A surface rich in methionine, proline and glycine offers a binder few polar side chains to hold, so recognition must draw on nonpolar fit and exposed backbone. Such a site, bordered by charged residues, was presented to an antibody Fv by a signal peptide protein from Sphingomonadaceae.

Target sequence: MTTEVWDCVTKAPFGEQKSVFTIVRDGDSFTGSNVADIGVLPVIDGRIEGDRLVWKMPTTKPMPMTLIGKAVIDGDRLEGTVTIGPMGKAAMTGVRRS

Starting Fv: VH: QITLKESGPTLVKPTQTLTLTCSFSGFSLSTGGNIVGWIRQPPGKALEWLALITSSDRKFHTTSLKTRLTISKDTSKNQVVLTMTNMDPVDTATYYCARAKFTWDYNKEVQYIWGQGTTVTVSS VL: ELVLTQPPSVSAAPGQKVTISCSGSSSNVGYPVVSWYQQLPGTAPKLLIYDNGKRPSGIPDRFSGSKSGTSATLGITGLQTGDEADYYCGTWDESTHLEVFGGGTELTVL

Co-folded model of the target and the binder:
């Protein structure tokens, strides 16, 4: 069981969102959260597939939806996407905090 | 101030194609996060979303009418156009355009704004 | 397909309280957040409640919203004759990326 903390930015056509992504690994799954100005988005259904992470984040803003995250971790870098319903995929990047 | 106004024919004959225009002000579809779409309400019945288009030109249509609906935008004119083919008397309704906004700044109120609607009658 | 069910009508006297329910059918994603709309006779719907219980500017606090599981409730206290309207719940359907509306509830103030 290990805890990782990442400083992330999600870039969408309607602006950038900074977040602190906490990842707690447990076998082929993970738990955690994304803390941002819009609030705390808990990770649900976090899965680890090799170096790839796949997860969901329920949100109510701007409207009810489930955000879908997919990312690859390579050393101190995290790169991936967040799917934001009808707006499609937004790029997500992260740097390991320590 | 955000406003939207629907325009188009108020009477069409069965089988004709309906074209409705939503003209809006107070926002631009060149600005990310904006969605404009169309809802209808048959007399005495529930509201039904028909289609929407995003600032990134993504388009979604209600499944039952997908083959009959086309939605497009003209960002320079602040317009969204809905086309519905093969009109039938059951399509008689008030048609509304509406706007929603995706944003990371949720300290502002919800940005759901409707036009006043236009009534379209489909009759011989 | 997500279906939102509302009672067809409710009524109460001026000054009283009513509640209007909105129940969701089962869906792959669930029923997370509900908006409420007021439609006065002959007018376009007006957003009344969003994000389950938040009010846009200009909506008095006698209008309230809540949600529990797949059920949401609009509450109206201090009823006025001007509150006679049709009320709709709505929620976004992730499978279609469109909003689904309930069938509507006619409020009569007697």
């Amino acid at each position: 069981m290990t805890t990782e903390v990442w400083d992330c930015v999600t870039k969408a056509p309607f602006g950038e969102q900074k977040s602190v992504f906490t990842i707690v690994r447990d076998g082929d799954s993970f738990t955690g959260s994304n803390v941002a100005d819009i609030g705390v988005l808990p990770v649900i259904d976090g899965r680890i597939e090799g170096d790839r992470l796949v997860w969901k984040m329920p949100t109510t803003k701007p409207m009810p939806m489930t955000l879908i995250g997919k990312a690859v971790i390579d050393g101190d870098r995290l790169e991936g996407t967040v799917t934001i319903g009808p707006m499609g995929k937004a790029a997500m990047t992260g740097v390991r905090r320590s | 101030q955000i406003t939207l106004k629907e325009s188009g024919p108020t009477l069409v004959k069965p089988t004709q194609t309906l074209t409705l225009t939503c003209s809006f002000s107070g926002f631009s579809l060149s600005t990310g996060g904006n969605i404009v779409g169309w809802i209808r309400q048959p007399p005495g019945k529930a509201l039904e979303w028909l289609a929407l288009i995003t600032s990134s030109d993504r388009k979604f249509h209600t499944t039952s009418l997908k083959t009959r609906l086309t939605i497009s935008k003209d960002t320079s004119k602040n317009q969204v156009v809905l086309t519905m083919t093969n009109m039938d008397p059951v399509d008689t309704a008030t048609y509304y355009c509406a706007r929603a906004k995706f944003t990371w700044d949720y300290n502002k109120e919800v940005q759901y704004i409707w036009g006043q609607g236009t009534t379209v009658t489909v009759s011989s | 397909e997500l279906v939102l069910t509302q009672p067809p009508s409710v009524s109460a006297a001026p000054g009283q309280k009513v509640t209007i329910s909105c129940s969701g059918s089962s869906s792959n994603v669930g029923y997370p957040v509900v908006s409420w709309y007021q439609q006065l006779p002959g007018t376009a719907p007006k957003l009344l409640i969003y994000d389950n219980g938040k009010r846009p500017s200009g909506i008095p606090d006698r209008f309230s919203g809540s949600k529990s599981g797949t059920s949401a409730t609009l509450g109206i206290t201090g009823l006025q004759t001007g509150d006679e309207a049709d009320y709709y719940c709505g929620t976004w359907d992730e499978s279609t990326h469109l909003e689904v509306f309930g069938g509507g509830t006619e409020l009569t103030v007697l």

Nothing was assayed, and all structures and effects on binding were computed. Each variant was compared with the baseline, the best design at that point. Residues are numbered sequentially along each chain, not by an antibody convention.

## Variant 1

The heavy-chain substitutions were F to L at position 60 and W to N at position 104. The phenylalanine had touched target P86, while the tryptophan had covered target F14 through Q17, I38 and I84 and hydrogen-bonded to the G15 backbone. When introduced together, they were predicted to impair binding severely. No reliable complex emerged, perhaps because two aromatic surfaces were lost.

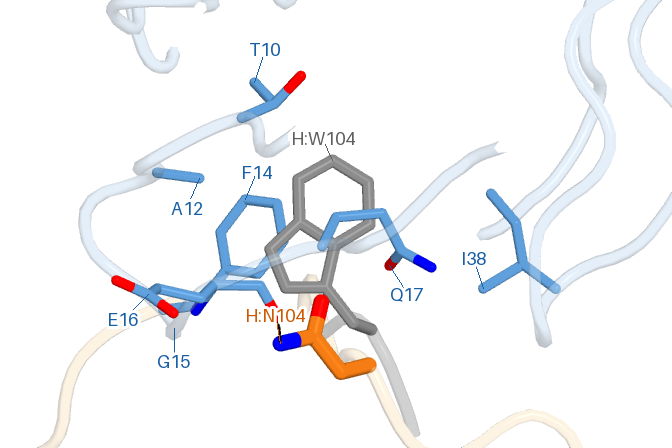
Heavy-chain W to N at position 104 near target F14, G15 and I38, with the old side chain gray, the new orange and the target blue. Each close-up shows one of several predicted models, with close polar atoms joined by dashes; the text counts only contacts that most of the models share.

## Variant 2

Heavy-chain W to F at position 104, over the target F14 patch, accompanied light-chain W to E at position 92, which had contacted target M63 and P64. The modelled complex was much looser than the baseline's. Its geometry was too uncertain to interpret.

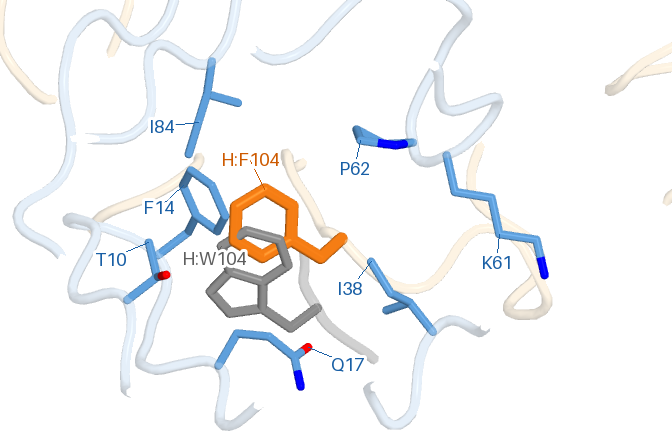
Heavy-chain W to F at position 104, overlaid near target F14, I38 and I84.

## Variant 3

Heavy-chain W to M at position 104, on the same patch, was paired with light-chain V to W at position 33, which had met target T60 and P64. Following these substitutions, the target was expected to be bound far worse. The Fv could not be placed reliably.

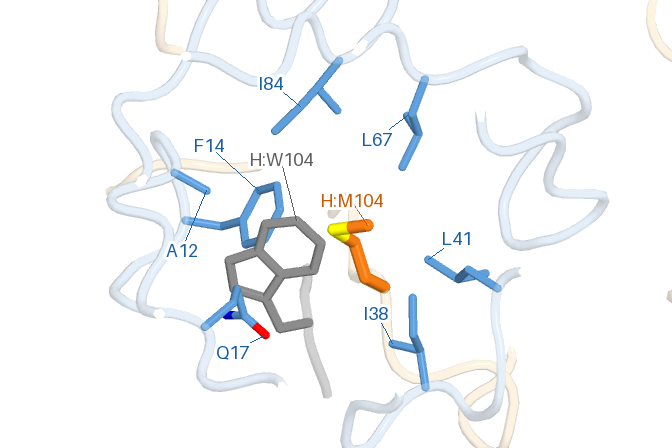
Heavy-chain W to M at position 104 near target F14, I38 and I84.

## Variant 4

The heavy chain received T to P at position 54, which had rested on target P86 and M87, and T to K at position 103, which had grazed target F14 and P62. The prediction flagged a large affinity loss. No dependable arrangement was found, though either substitution might have distorted its loop.

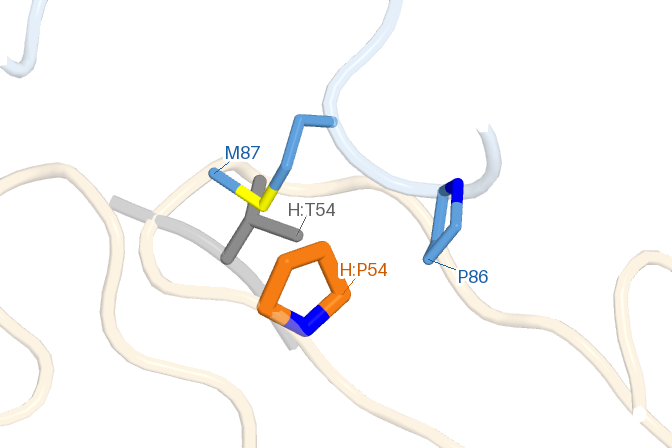
Heavy-chain T to P at position 54 beside target P86 and M87.

## Variant 5

Heavy-chain I to V at position 35, against target M87, joined heavy-chain W to S at position 104, on the target F14 patch. This variant was predicted to bind less tightly than the baseline. Both smaller side chains only skimmed the target, and new contacts from heavy-chain A100 and V110 apparently did not compensate.

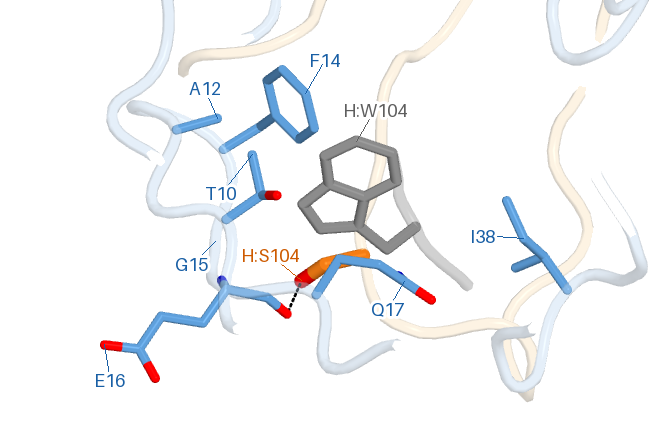
Heavy-chain W to S at position 104 near target F14 through Q17.

## Variant 6

The sole substitution was light-chain V to Y at position 33, where valine had touched target T60 and P64. When introduced, it greatly impaired predicted binding. No credible complex was obtained, and the ring may have been too bulky for this space.

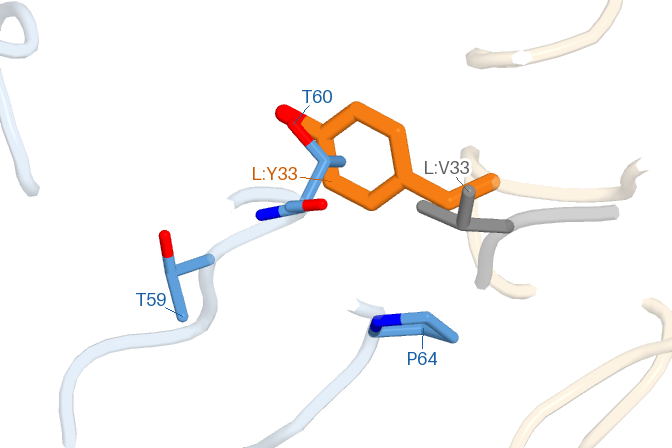
Light-chain V to Y at position 33, overlaid near target T59, T60 and P64.

## Variant 7

Heavy-chain V to P at position 110, previously without a steady contact, accompanied light-chain D to E at position 51, which had hydrogen-bonded to target T60. The computed complex was tighter, and this variant became the baseline.

The proline met target P64, the glutamate touched target T60 without the hydrogen bond, and light-chain Y31 reached target I44. Added nonpolar contact or a stiffer loop may have helped, but the substitutions were not tested separately.

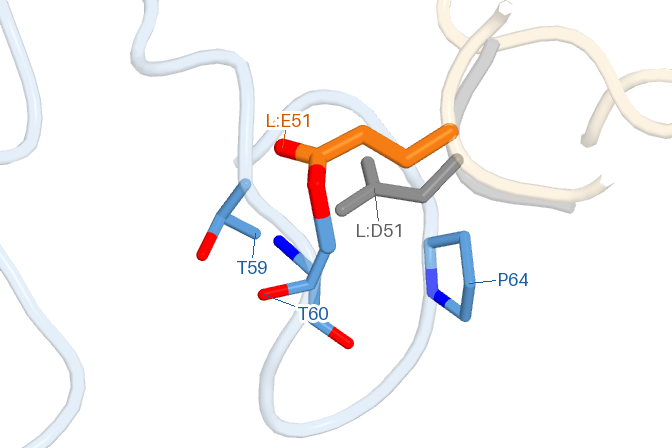
Light-chain D to E at position 51, overlaid near target T59, T60 and P64.

## Variant 8

Light-chain W to E at position 92 replaced a ring that now lay against target M63, M65 and P86. Following this substitution, the target was expected to be bound worse than by the baseline. The Fv shifted, and glutamate retained target M65 and hydrogen-bonded to the T66 backbone. That bond probably could not repay the lost nonpolar coverage.

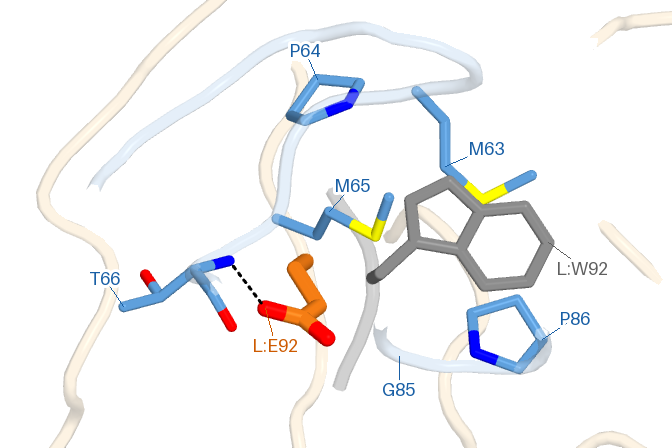
Light-chain W to E at position 92 near target M63, M65, T66 and P86.

## Variant 9

Heavy-chain F to D at position 102 was combined with light-chain V to D at position 33. The phenylalanine had nestled among target F14, P62, M63, M65, I84, P86 and M87, and the valine against target P58, P64 and M65. A large affinity loss was flagged computationally. No trustworthy structure resulted, consistent with the cost of burying carboxylates among nonpolar groups.

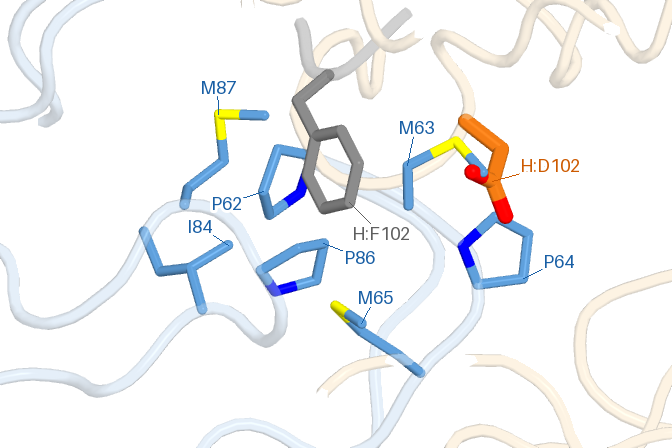
Heavy-chain F to D at position 102, overlaid among target M63, M65, I84 and M87.

## Variant 10

The heavy chain received A to V at position 100, which had brushed target M63, and T to R at position 103, which had shared a backbone-to-backbone hydrogen bond with target P62. This variant was predicted to bind far less tightly. The Fv moved, losing that bond and the one from heavy-chain W104 to target G15, which suggested that the larger residues had unsettled CDR-H3.

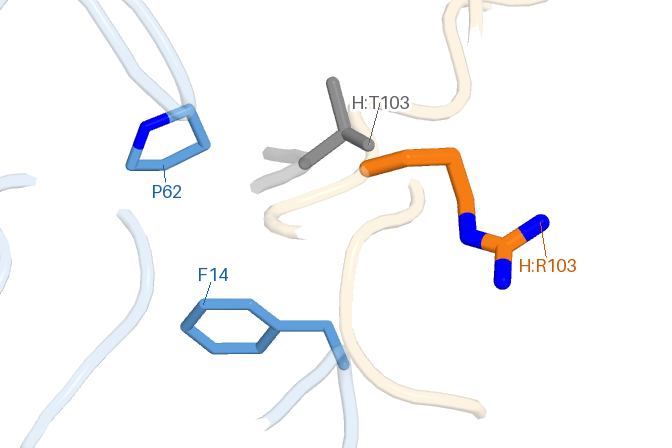
Heavy-chain T to R at position 103 near target F14 and P62.

## Variant 11

Heavy-chain Y to N at position 112 removed a ring that had touched target M63. When introduced, it had no appreciable effect on predicted binding, and the baseline was retained. Asparagine made no lasting contact, so the tyrosine's appeared dispensable.

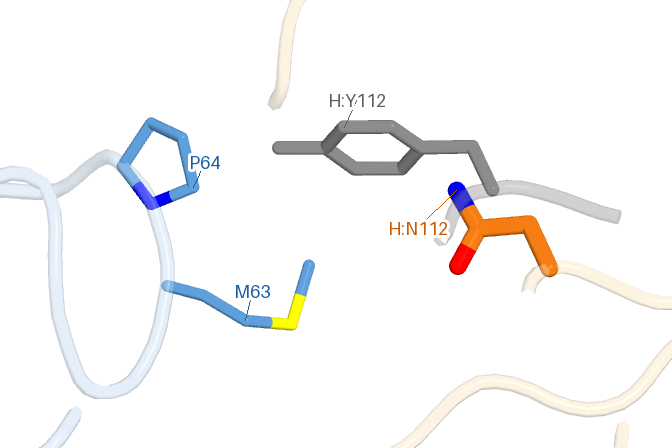
Heavy-chain Y to N at position 112 near target M63 and P64.

## Variant 12

Heavy-chain T to V at position 54, against target P86 and M87, accompanied light-chain H to D at position 97, which had touched target G85 and P86 and hydrogen-bonded to the G85 backbone. The modelled complex was looser than the baseline's. Both positions kept their neighbours, but the hydrogen bond vanished, as did the contact of heavy-chain R58 with target M87. Aspartate's inability to donate a hydrogen bond may have contributed.

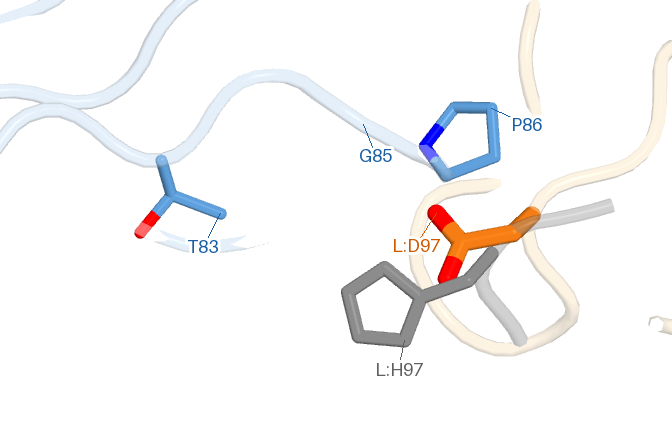
Light-chain H to D at position 97 near target T83, G85 and P86.

## Variant 13

Heavy-chain G to F at position 33, just within reach of target F14 and M87, joined light-chain Y to F at position 50, a framework contact with target T60 and P64. Following these substitutions, the target was expected to be bound far worse. Without a reliable structure, crowding by the new ring could not be distinguished from loss of the hydroxyl.

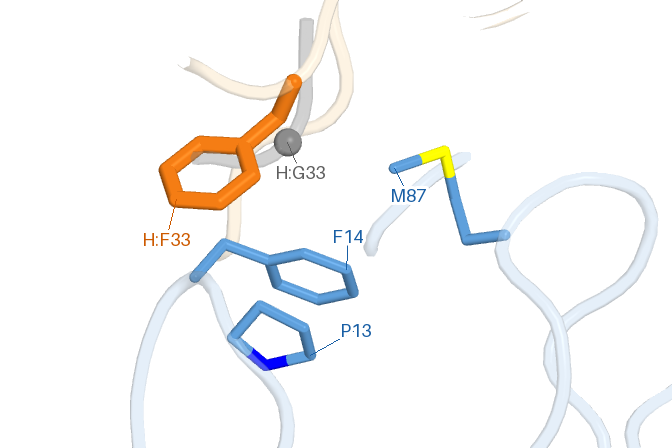
Heavy-chain G to F at position 33 near target P13, F14 and M87.

## Variant 14

Heavy-chain W to F at position 104 was made alone. The tryptophan had contacted target F14, G15, Q17, I38, K61, P62 and I84, hydrogen-bonding to the G15 backbone. The prediction flagged a large affinity loss.

Phenylalanine touched target F14, I38, L67 and I84 but lacked the indole NH needed for that bond, and heavy-chain T103 lost its bond to target P62. An aromatic ring alone therefore seemed insufficient.

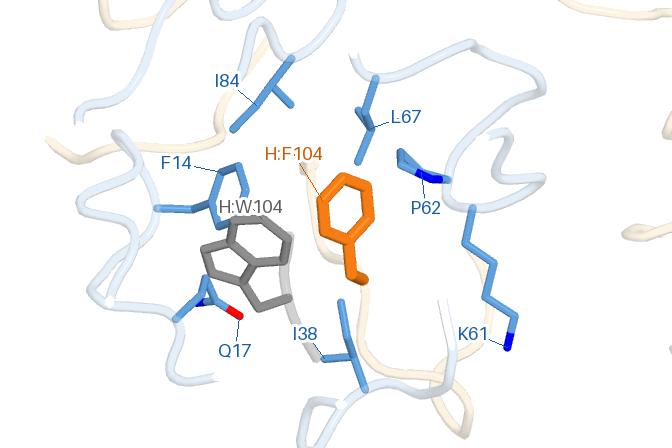
Heavy-chain W to F at position 104 among target F14, I38, L67 and I84.

## Variant 15

Heavy-chain K to E at position 101 reversed the charge of a residue that had only grazed target P62 and M63. This variant was predicted to bind more tightly and became the baseline. The contacts were unchanged and did not explain the gain, although longer-range attraction to target K61 was conceivable.

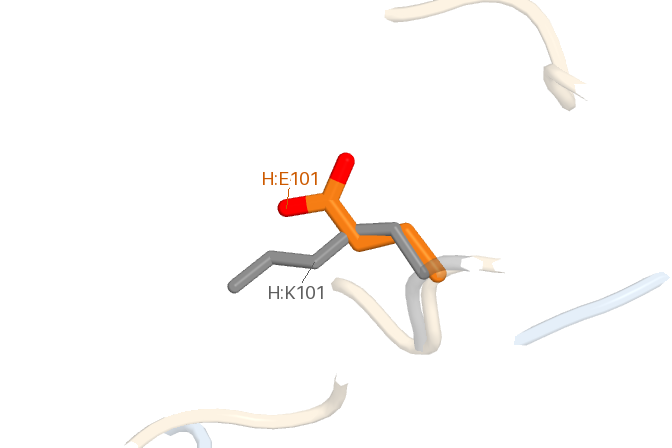
Heavy-chain K to E at position 101, with no target residue close enough to be drawn.

## Variant 16

Heavy-chain W to N at position 104, on the target F14 patch, was paired with light-chain V to W at position 33, against target P58, P64 and M65. The computed complex was much looser than the baseline's. Asparagine scarcely reached its patch, and heavy-chain T103 lost its backbone bond. The new tryptophan fitted against target P58, T60 and P64, but its own effect was not isolated.

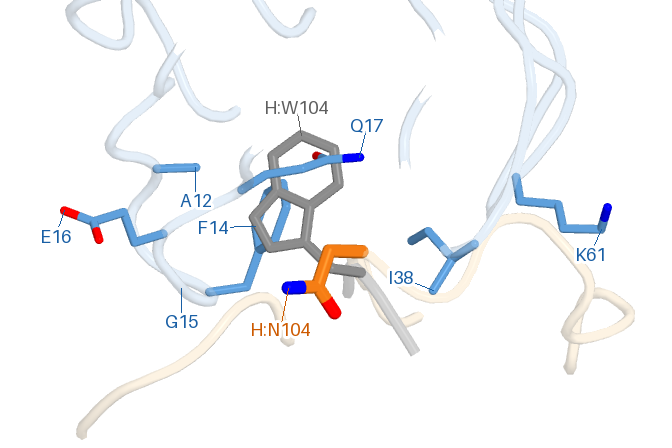
Heavy-chain W to N at position 104 near target F14, E16, Q17 and I38.

## Variant 17

The heavy chain received F to R at position 60, which had touched target P86, and D to N at position 105, whose backbone had hydrogen-bonded to target K61. When introduced together, they improved predicted binding and were carried forward.

Both contacts persisted. Light-chain E94 gained a salt bridge with target K56 and heavy-chain R58 met target G88, although heavy-chain R58 and light-chain H97 lost hydrogen bonds to the target backbone. The benefit may thus have been indirect, and neither substitution could be credited alone.

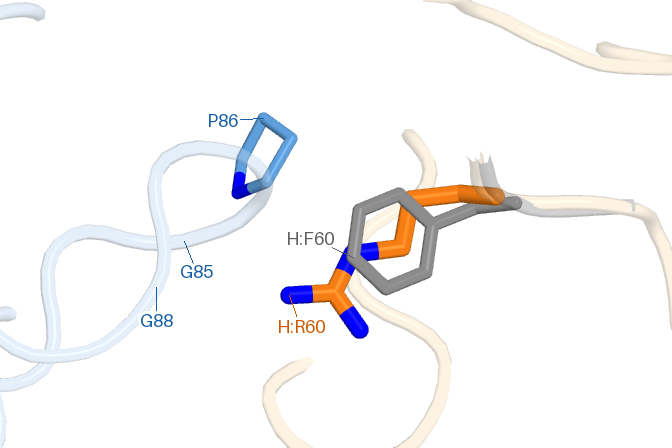
Heavy-chain F to R at position 60 near target G85, P86 and G88.

## Variant 18

Heavy-chain T to L at position 103 altered the residue whose backbone had paired with that of target P62. Following this substitution, the target was expected to be bound far worse. No dependable complex emerged. Since lysine and arginine here had also accompanied large losses, the compact threonine may have supported the loop's shape.

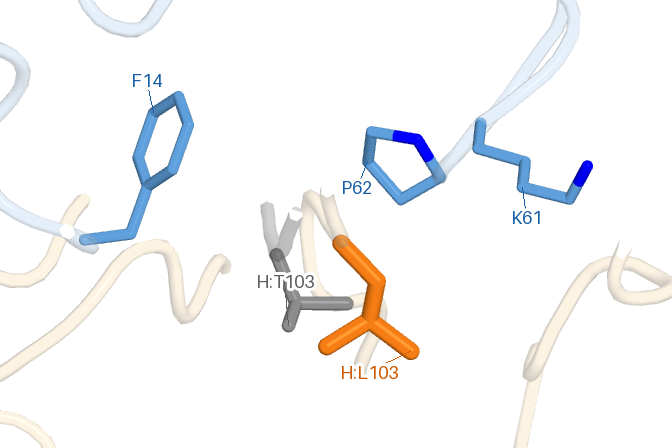
Heavy-chain T to L at position 103 near target F14, K61 and P62.

## Final design and site preferences

Variant 17 was the best overall and was predicted to bind far better than the starting Fv. It carried the new heavy-chain residues R60, E101, N105 and P110, together with light-chain E51.

Final Fv: VH: QITLKESGPTLVKPTQTLTLTCSFSGFSLSTGGNIVGWIRQPPGKALEWLALITSSDRKRHTTSLKTRLTISKDTSKNQVVLTMTNMDPVDTATYYCARAEFTWNYNKEPQYIWGQGTTVTVSS VL: ELVLTQPPSVSAAPGQKVTISCSGSSSNVGYPVVSWYQQLPGTAPKLLIYENGKRPSGIPDRFSGSKSGTSATLGITGLQTGDEADYYCGTWDESTHLEVFGGGTELTVL

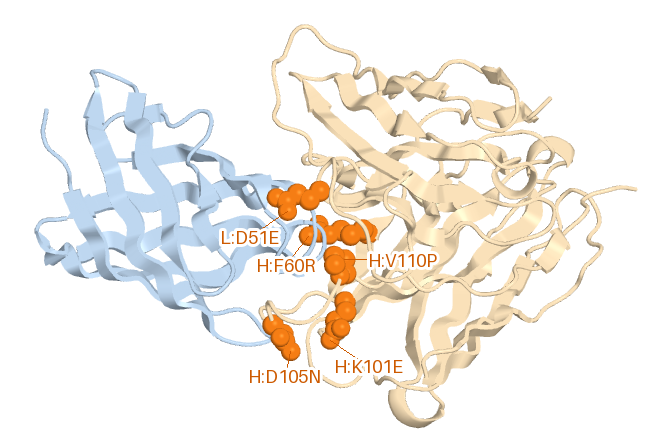
The final complex, with the target pale blue, the binder pale orange and side chains differing from the start as orange spheres.

The predictions favored an aromatic core, with heavy-chain F102 among the target's methionines and prolines, light-chain W92 on target M63, M65 and P86, and heavy-chain W104 covering target F14 while hydrogen-bonding to the G15 backbone. Around it they favored threonine at heavy-chain position 103, a small nonpolar residue at light-chain position 33 and, less certainly, histidine at light-chain position 97.

Predicted gains came at the periphery, from heavy-chain E101, heavy-chain P110 with light-chain E51, and heavy-chain R60 with N105. The predictions argued against replacing heavy-chain W104, even with phenylalanine, enlarging heavy-chain T103 or light-chain V33, and placing carboxylates on the nonpolar centre of the site.